Working Through a Nanobody Interface on a UPAR/Ly6 Domain

How does a binder hold a surface that is mostly polar? The site here offers amides, hydroxyls and acids, with only a few aromatic or greasy side chains between them. A polar group that loses water on binding needs a new partner, while a greasy one needs a neighbor to lie against. Each mutation below tests that balance.

The target is a UPAR/Ly6 domain-containing protein from Ostreidae, the oyster family, and the binder is a nanobody. Every structure and every binding outcome in this handout is computed; none is measured. Residues are counted straight along each chain shown, not by an antibody numbering scheme.

Target sequence: MVRDICSIAELAPHPPIHCQVCGDYDSNIPCDLASVYKGSFVACTEGAYCMNDVVHEQGNVKTFKRCVNETVCRNLWMSQTSDQDHCTNYGNVMVSGDYSCHYCCTTDRCNRGLIPDPSTYYIKA
Starting nanobody sequence: QVQLQESGGGLVQAGGSLRLSCAASGSTSSFRSMGWYRQAPGKQREFVAISINGITKYAGSVKGRFTISRDNAKNTVYLQMNSLEPEDTAVYYCNVIYGNDEYWGQGTQVTVSA

In the starting model, binder R32 in CDR1 reaches target Y25, N28 and F64. CDR2 lies over target Q80, D98, Y99 and S100, and CDR3 runs along D26, N69, T71 and N75. This start is the first working design; a mutant replaces it only if the prediction favors the change.

1. Q: What happens with I52L/I97H/Y98M? Binder I52, in CDR2, grazes target Y25, L76, S100 and H102. In CDR3, I97 sits against target N75 and Y98 against target D26.
A: The mutant is predicted to bind far more weakly, so the working design stays as it is. The model gives no trustworthy placement, so the new contacts can't be read. With three mutations together, the blame can't be divided.

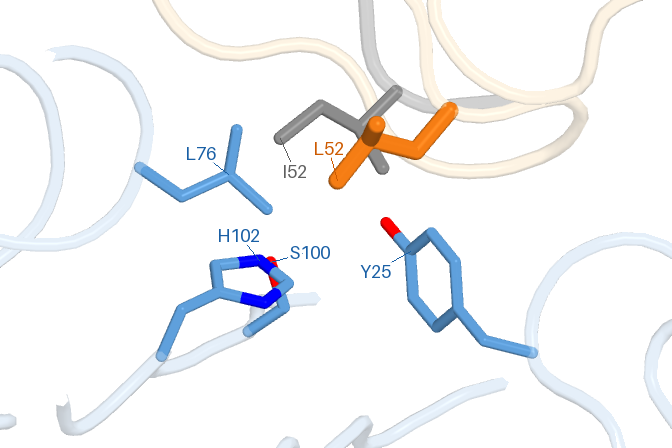
Close-up of I52L, with the old side chain in gray, the new one in orange and target residues Y25, L76, S100 and H102 in blue. Only one of the repeated predictions is pictured each time, with dashes for its possible hydrogen bonds; the description keeps to bonds found in a majority of the models.

2. Q: What does G54S do? Binder G54, in CDR2, has no side chain and no steady contact with the target.
A: This mutant comes out ahead in the prediction, and G54S is carried forward. S54 now hydrogen-bonds to target D98. The likely reason is that a small hydroxyl gives this acid a polar partner where glycine offers none.

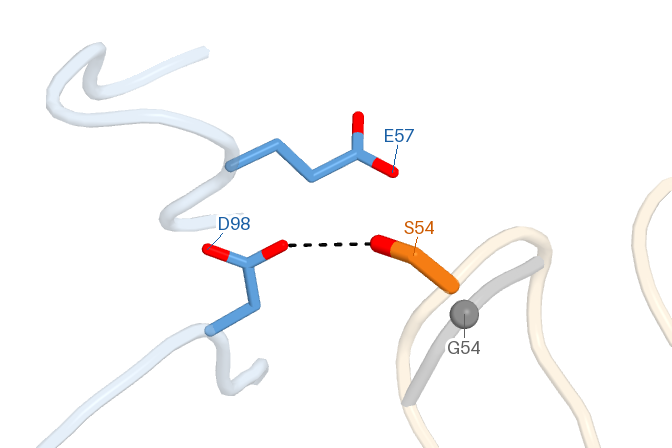
Close-up of G54S, with target residues E57 and D98.

3. Q: Can a positive charge replace an aromatic ring in Y98R? Binder Y98, in CDR3, lies against target D26, an acid.
A: The prediction hardly moves: the mutant binds about as tightly as the working design, which is kept. R98 only skims D26, and no salt bridge appears despite the opposite charges. Perhaps the tyrosine contact contributes little to begin with.

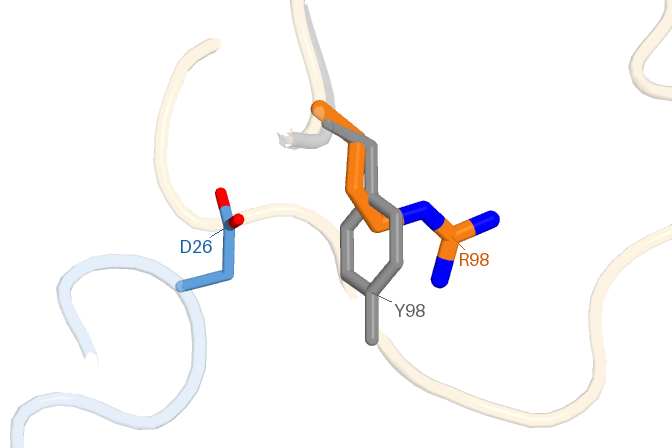
Close-up of Y98R, with target residue D26.

4. Q: What if a side chain is removed altogether, as in K57G? Binder K57, in CDR2, hydrogen-bonds to target S100, both to its backbone and to its side chain.
A: The mutant is predicted to bind more weakly, and K57 stays. G57 makes only slight contact with target Q80, and both hydrogen bonds to S100 are gone. Losing that polar side chain is the probable cause.

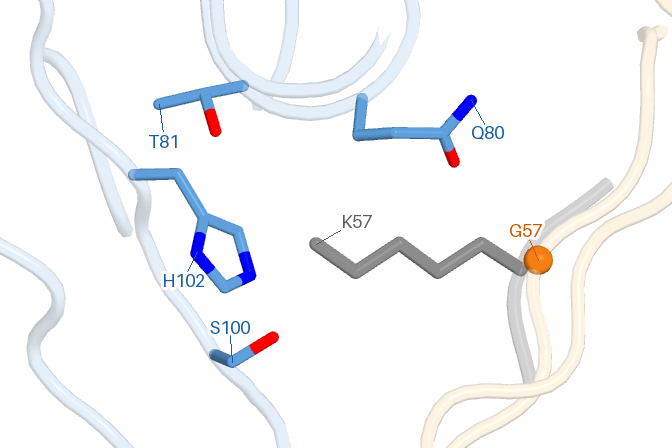
Close-up of K57G, with target residues Q80, T81, S100 and H102.

5. Q: How does I50R/I55Y/G99S fare? In CDR2, binder I50 rests on target Q80, and I55 on E57, D98, Y99 and S100. In CDR3, the backbone of G99 hydrogen-bonds to target D26.
A: It comes out behind in the prediction, and the working design is unchanged. R50 still rests on Q80, S99 keeps the backbone bond, and Y55 hydrogen-bonds to target Q84 but keeps only Y99 from the old I55 contacts. Nearby, binder K57 gains a salt bridge with target D83 but gives up its hydrogen bonds to S100. The new polar contacts may not repay the lost ones, though the three mutations can't be separated.

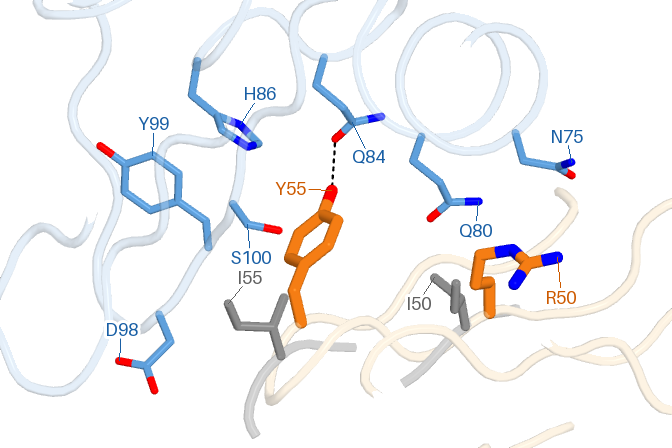
Close-up of I55Y and I50R, with target residues N75, Q80, Q84, H86, D98, Y99 and S100.

6. Q: And I50P/I55M/N95D? Binder I50 and I55 hold the CDR2 contacts just described, while N95, in CDR3, hydrogen-bonds to target N75.
A: Again the mutant is predicted to bind more weakly, and nothing is carried forward. P50 has little contact with Q80, M55 keeps only Y99, and D95 has no steady partner. Binder I52 picks up target L76, Q80 and H102, yet R32 loses N28 and F64. Swapping a neutral amide for an acid at position 95 may cost the bond to N75, but its share of the result is unknown.

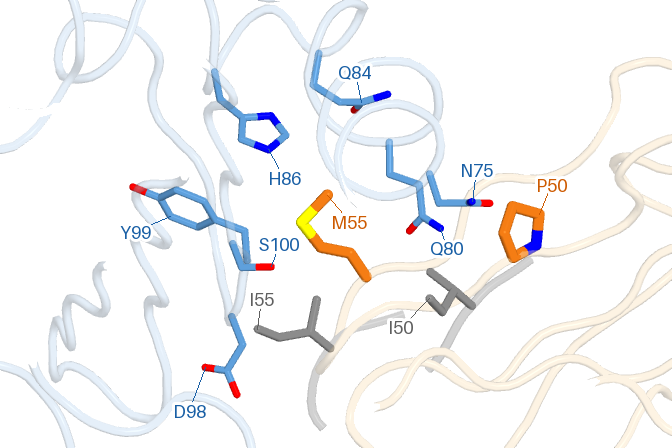
Close-up of I55M and I50P, with target residues N75, Q80, Q84, H86, D98, Y99 and S100.

7. Q: What follows from I50S/N100V/E102R? Binder I50 rests on target Q80. In CDR3, N100 lies against target V68 and N69 and hydrogen-bonds with N69 through both its backbone and its side chain, while E102 touches target T71.
A: The prediction falls a long way: far weaker binding, with the working design retained. No reliable placement emerges, so no new contacts can be described. Valine can't make the side-chain hydrogen bond of N100, which may contribute, but the other two mutations are equally open to blame.

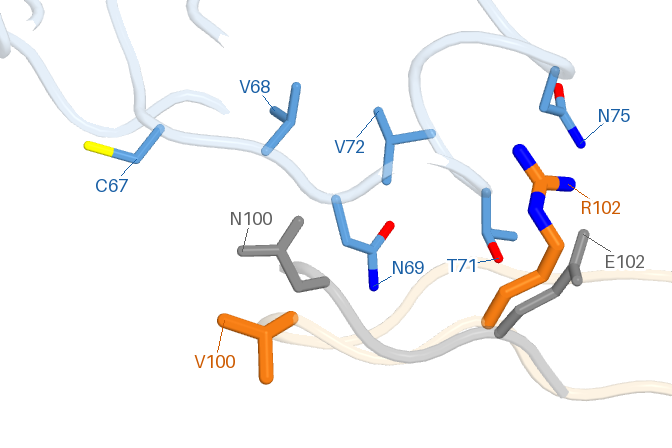
N100V and E102R laid onto the earlier design's pose, with target residues C67, V68, N69, T71, V72 and N75.

8. Q: What does S29F/K57L/Y98R change? Binder S29, in CDR1, has no steady contact. K57 hydrogen-bonds to target S100, and Y98 lies against target D26.
A: The mutant comes out behind in the prediction and is set aside. F29 still finds no partner, and R98 stays against D26. L57 swaps its hydrogen bonds for contact with target Q80 and Q84, and binder I55 loses touch with S100. A greasy side chain among polar neighbors is a plausible weakness, but this mutant alone can't prove it.

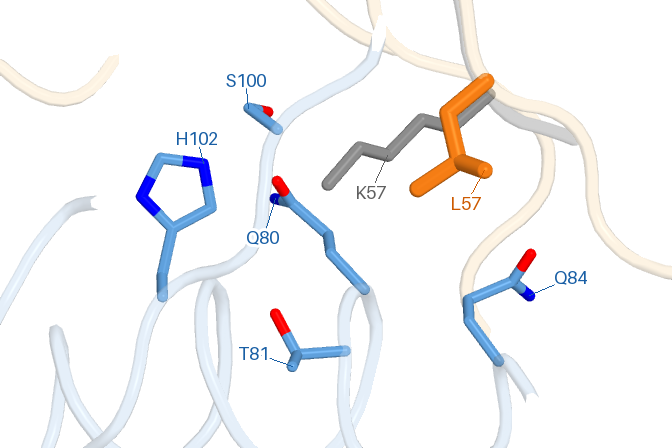
Close-up of K57L from the triple mutant, with target residues Q80, T81, Q84, S100 and H102.

9. Q: What does K57L do by itself? The starting point is the same: binder K57 hydrogen-bonds to target S100.
A: Alone, it is predicted to bind far more weakly, a harsher result than the triple mutant's, and K57 stays. L57 lies against target Q80, both hydrogen bonds vanish, and I55 again loses S100. This isolates leucine as a poor choice here, probably because it can't replace the polar contacts.

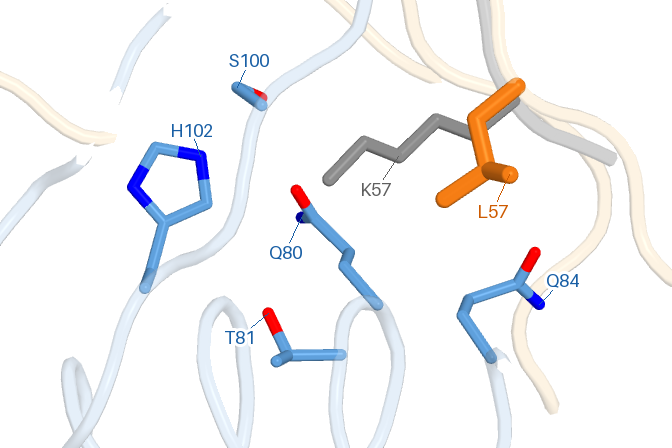
Close-up of K57L as a single mutation, with target residues Q80, T81, Q84, S100 and H102.

10. Q: Can a long, charged side chain work in I97R? Binder I97, in CDR3, sits against target N75.
A: Far weaker binding is predicted, and I97 is kept. R97 touches both N75 and target L76, so it gains a contact. However, binder R32 loses F64 and N95 loses its hydrogen bond to N75. The bulk and charge of arginine may disturb these neighbors.

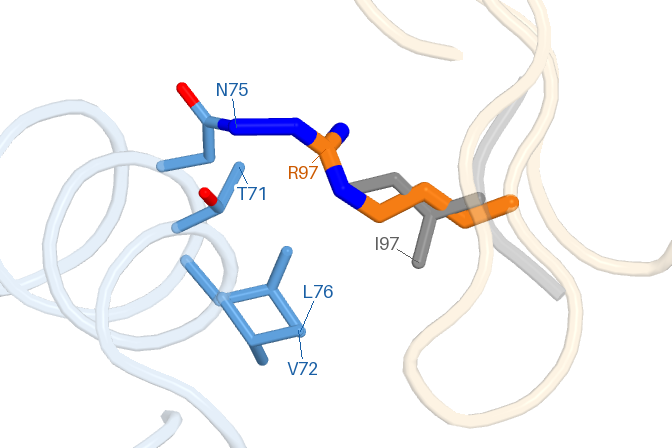
Close-up of I97R, with target residues T71, V72, N75 and L76.

11. Q: Does a large aromatic ring help in G99F? Binder G99, in CDR3, uses its backbone to hydrogen-bond to target D26.
A: No: the mutant is predicted to bind far more weakly, and the glycine remains. F99 keeps the backbone bond and adds contact with D26, so the contacts don't explain the drop. The ring may simply be too large for this spot.

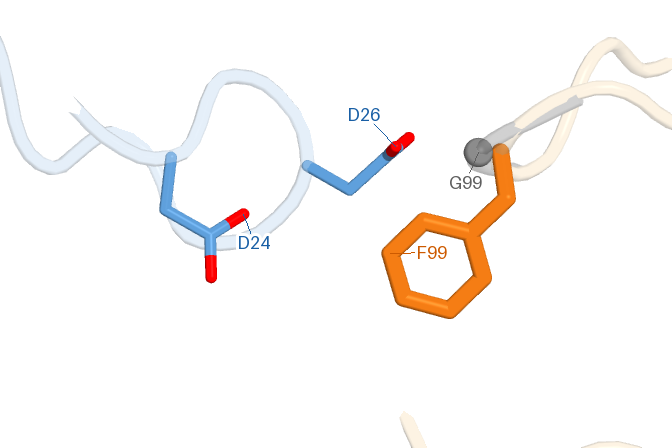
Close-up of G99F, with target residues D24 and D26.

12. Q: What about K57I/N95Q/G99N? Binder K57 hydrogen-bonds to target S100, N95 to target N75, and the G99 backbone to target D26.
A: The mutant falls far behind in the prediction, leaving the working design in place. The model can't place it reliably, so the fate of each bond is unknown. Isoleucine, like leucine, can't hydrogen-bond through its side chain, but the fault can't be pinned on any one mutation.

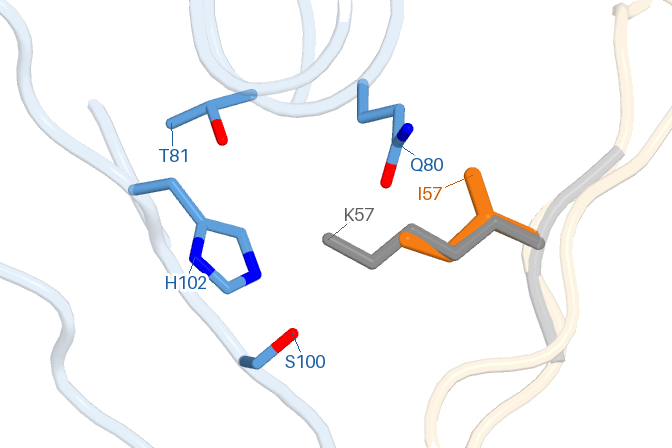
K57I laid onto the earlier design's pose, with target residues Q80, T81, S100 and H102.

13. Q: What does S33N offer? Binder S33, in CDR1, makes only slight contact with target Y25.
A: This mutant is predicted to bind more tightly, and S33N joins the working design. N33 hydrogen-bonds to Y25 and also lies against it. The larger amide probably reaches a partner that serine only grazes.

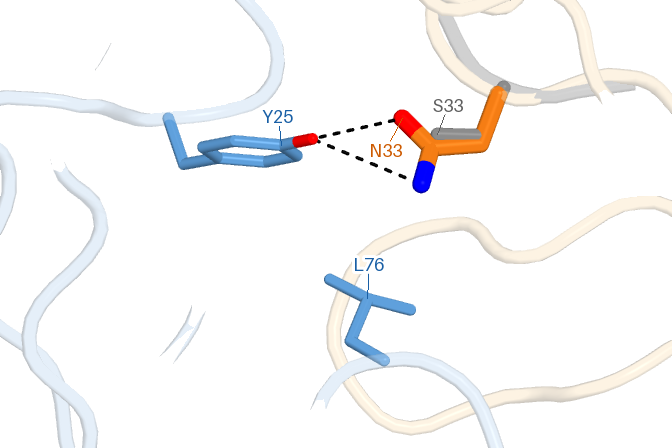
Close-up of S33N, with target residues Y25 and L76.

14. Q: Could K57Y combine an aromatic ring with a hydroxyl? Binder K57 still hydrogen-bonds to the backbone and side chain of target S100.
A: The mutant is predicted to bind far more weakly, and K57 is retained. Y57 keeps a hydrogen bond to the S100 backbone and lies against target Q80 and Q84. These contacts look reasonable on paper and don't account for so large a loss; the bulk of the ring is one possibility.

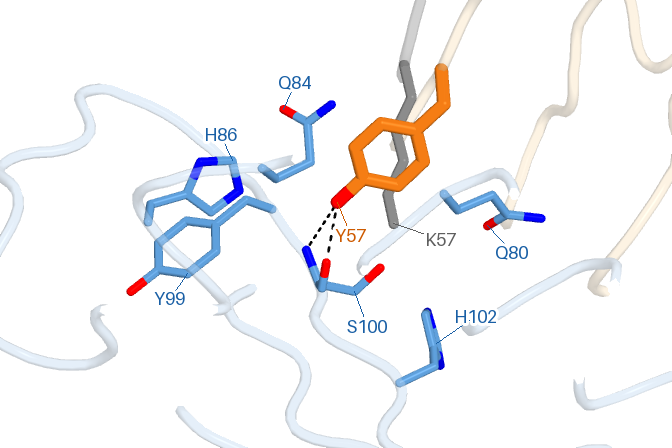
Close-up of K57Y, with target residues Q80, Q84, H86, Y99, S100 and H102.

15. Q: Does I50D/I55K/Y98F suit the site? Binder I50 rests on target Q80, I55 on target D98 and Y99, and Y98 on target D26.
A: It is far behind in the prediction and goes no further. D50 hydrogen-bonds to Q80 and F98 stays against D26, but K55 has only faint contact with D98, despite their opposite charges. Binder N53 gains hydrogen bonds to target Y25 and S100, while R32 loses F64, N33 no longer lies against Y25, and Y37 loses its hydrogen bond to N75. Placing charges where greasy side chains sat may upset the surrounding contacts, though no single mutation can be blamed.

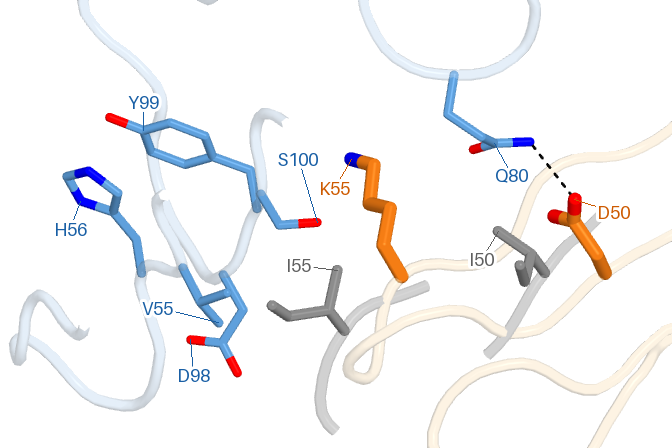
Close-up of I55K and I50D, with target residues V55, H56, Q80, D98, Y99 and S100.

16. Q: What does I55V/K57N/Y98R do? Binder I55 lies against target D98 and Y99, K57 hydrogen-bonds to target S100, and Y98 rests on target D26.
A: The mutant comes out ahead in the prediction, and all three mutations are carried forward. V55 touches target E57 as well as D98 and Y99, N57 keeps a hydrogen bond to the S100 side chain, and R98 only brushes D26. Binder S54 gives up its bond to D98. Asparagine may help by staying polar in a shorter side chain, but the gain belongs to the set.

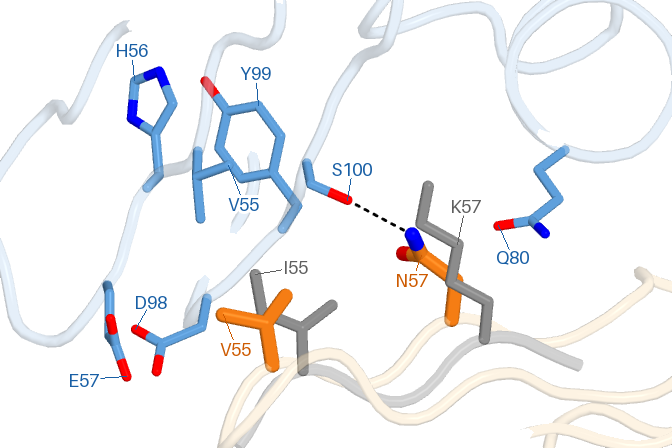
Close-up of I55V and K57N, with target residues V55, H56, E57, Q80, D98, Y99 and S100.

The last working design is also the best overall. It carries S33N/G54S/I55V/K57N/Y98R and is predicted to bind far more tightly than the start. In its model, binder S54 hydrogen-bonds to target E57 instead of D98.

Final nanobody sequence: QVQLQESGGGLVQAGGSLRLSCAASGSTSSFRNMGWYRQAPGKQREFVAISINSVTNYAGSVKGRFTISRDNAKNTVYLQMNSLEPEDTAVYYCNVIRGNDEYWGQGTQVTVSA

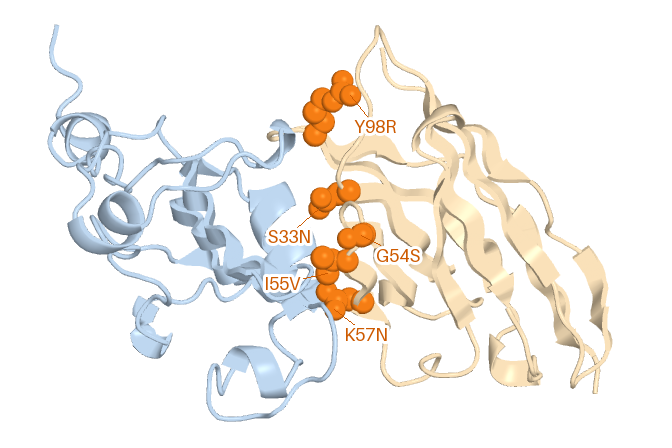
The whole final complex, with the target in pale blue, the binder in pale orange and the side chains that differ from the start as orange spheres.

What does this target want from a binder? The predictions favor polar side chains matched to particular partners. Position 33 does well with asparagine facing target Y25, and position 54 with a small hydroxyl near the acids E57 and D98. Position 57 favors a side chain that hydrogen-bonds to S100: lysine serves, and asparagine belongs to the best set. Glycine, leucine and tyrosine each lose ground there alone, so a hydrogen bond by itself is not enough.

Greasy contacts matter in a few places. Isoleucine at 97 suits target N75 better than arginine does. Position 55 appears to favor a compact greasy side chain beside D98 and Y99; valine appears in a winning set, while tyrosine, methionine and lysine appear only in losing ones. Isoleucine at 50 is the safe choice, although its replacements were never tested alone.

In CDR3, glycine at 99 is best left alone, since phenylalanine is costly there. N95, N100 and E102 hold contacts worth keeping, but their individual value is unproven. Position 98 is more forgiving: arginine alone changes little. R32 is never mutated, yet its contacts with Y25, N28 and F64 persist in the final model.

The main things to avoid are bulk at 99, greasy replacements at 57, and the assumption that an added contact or an opposite charge must improve binding.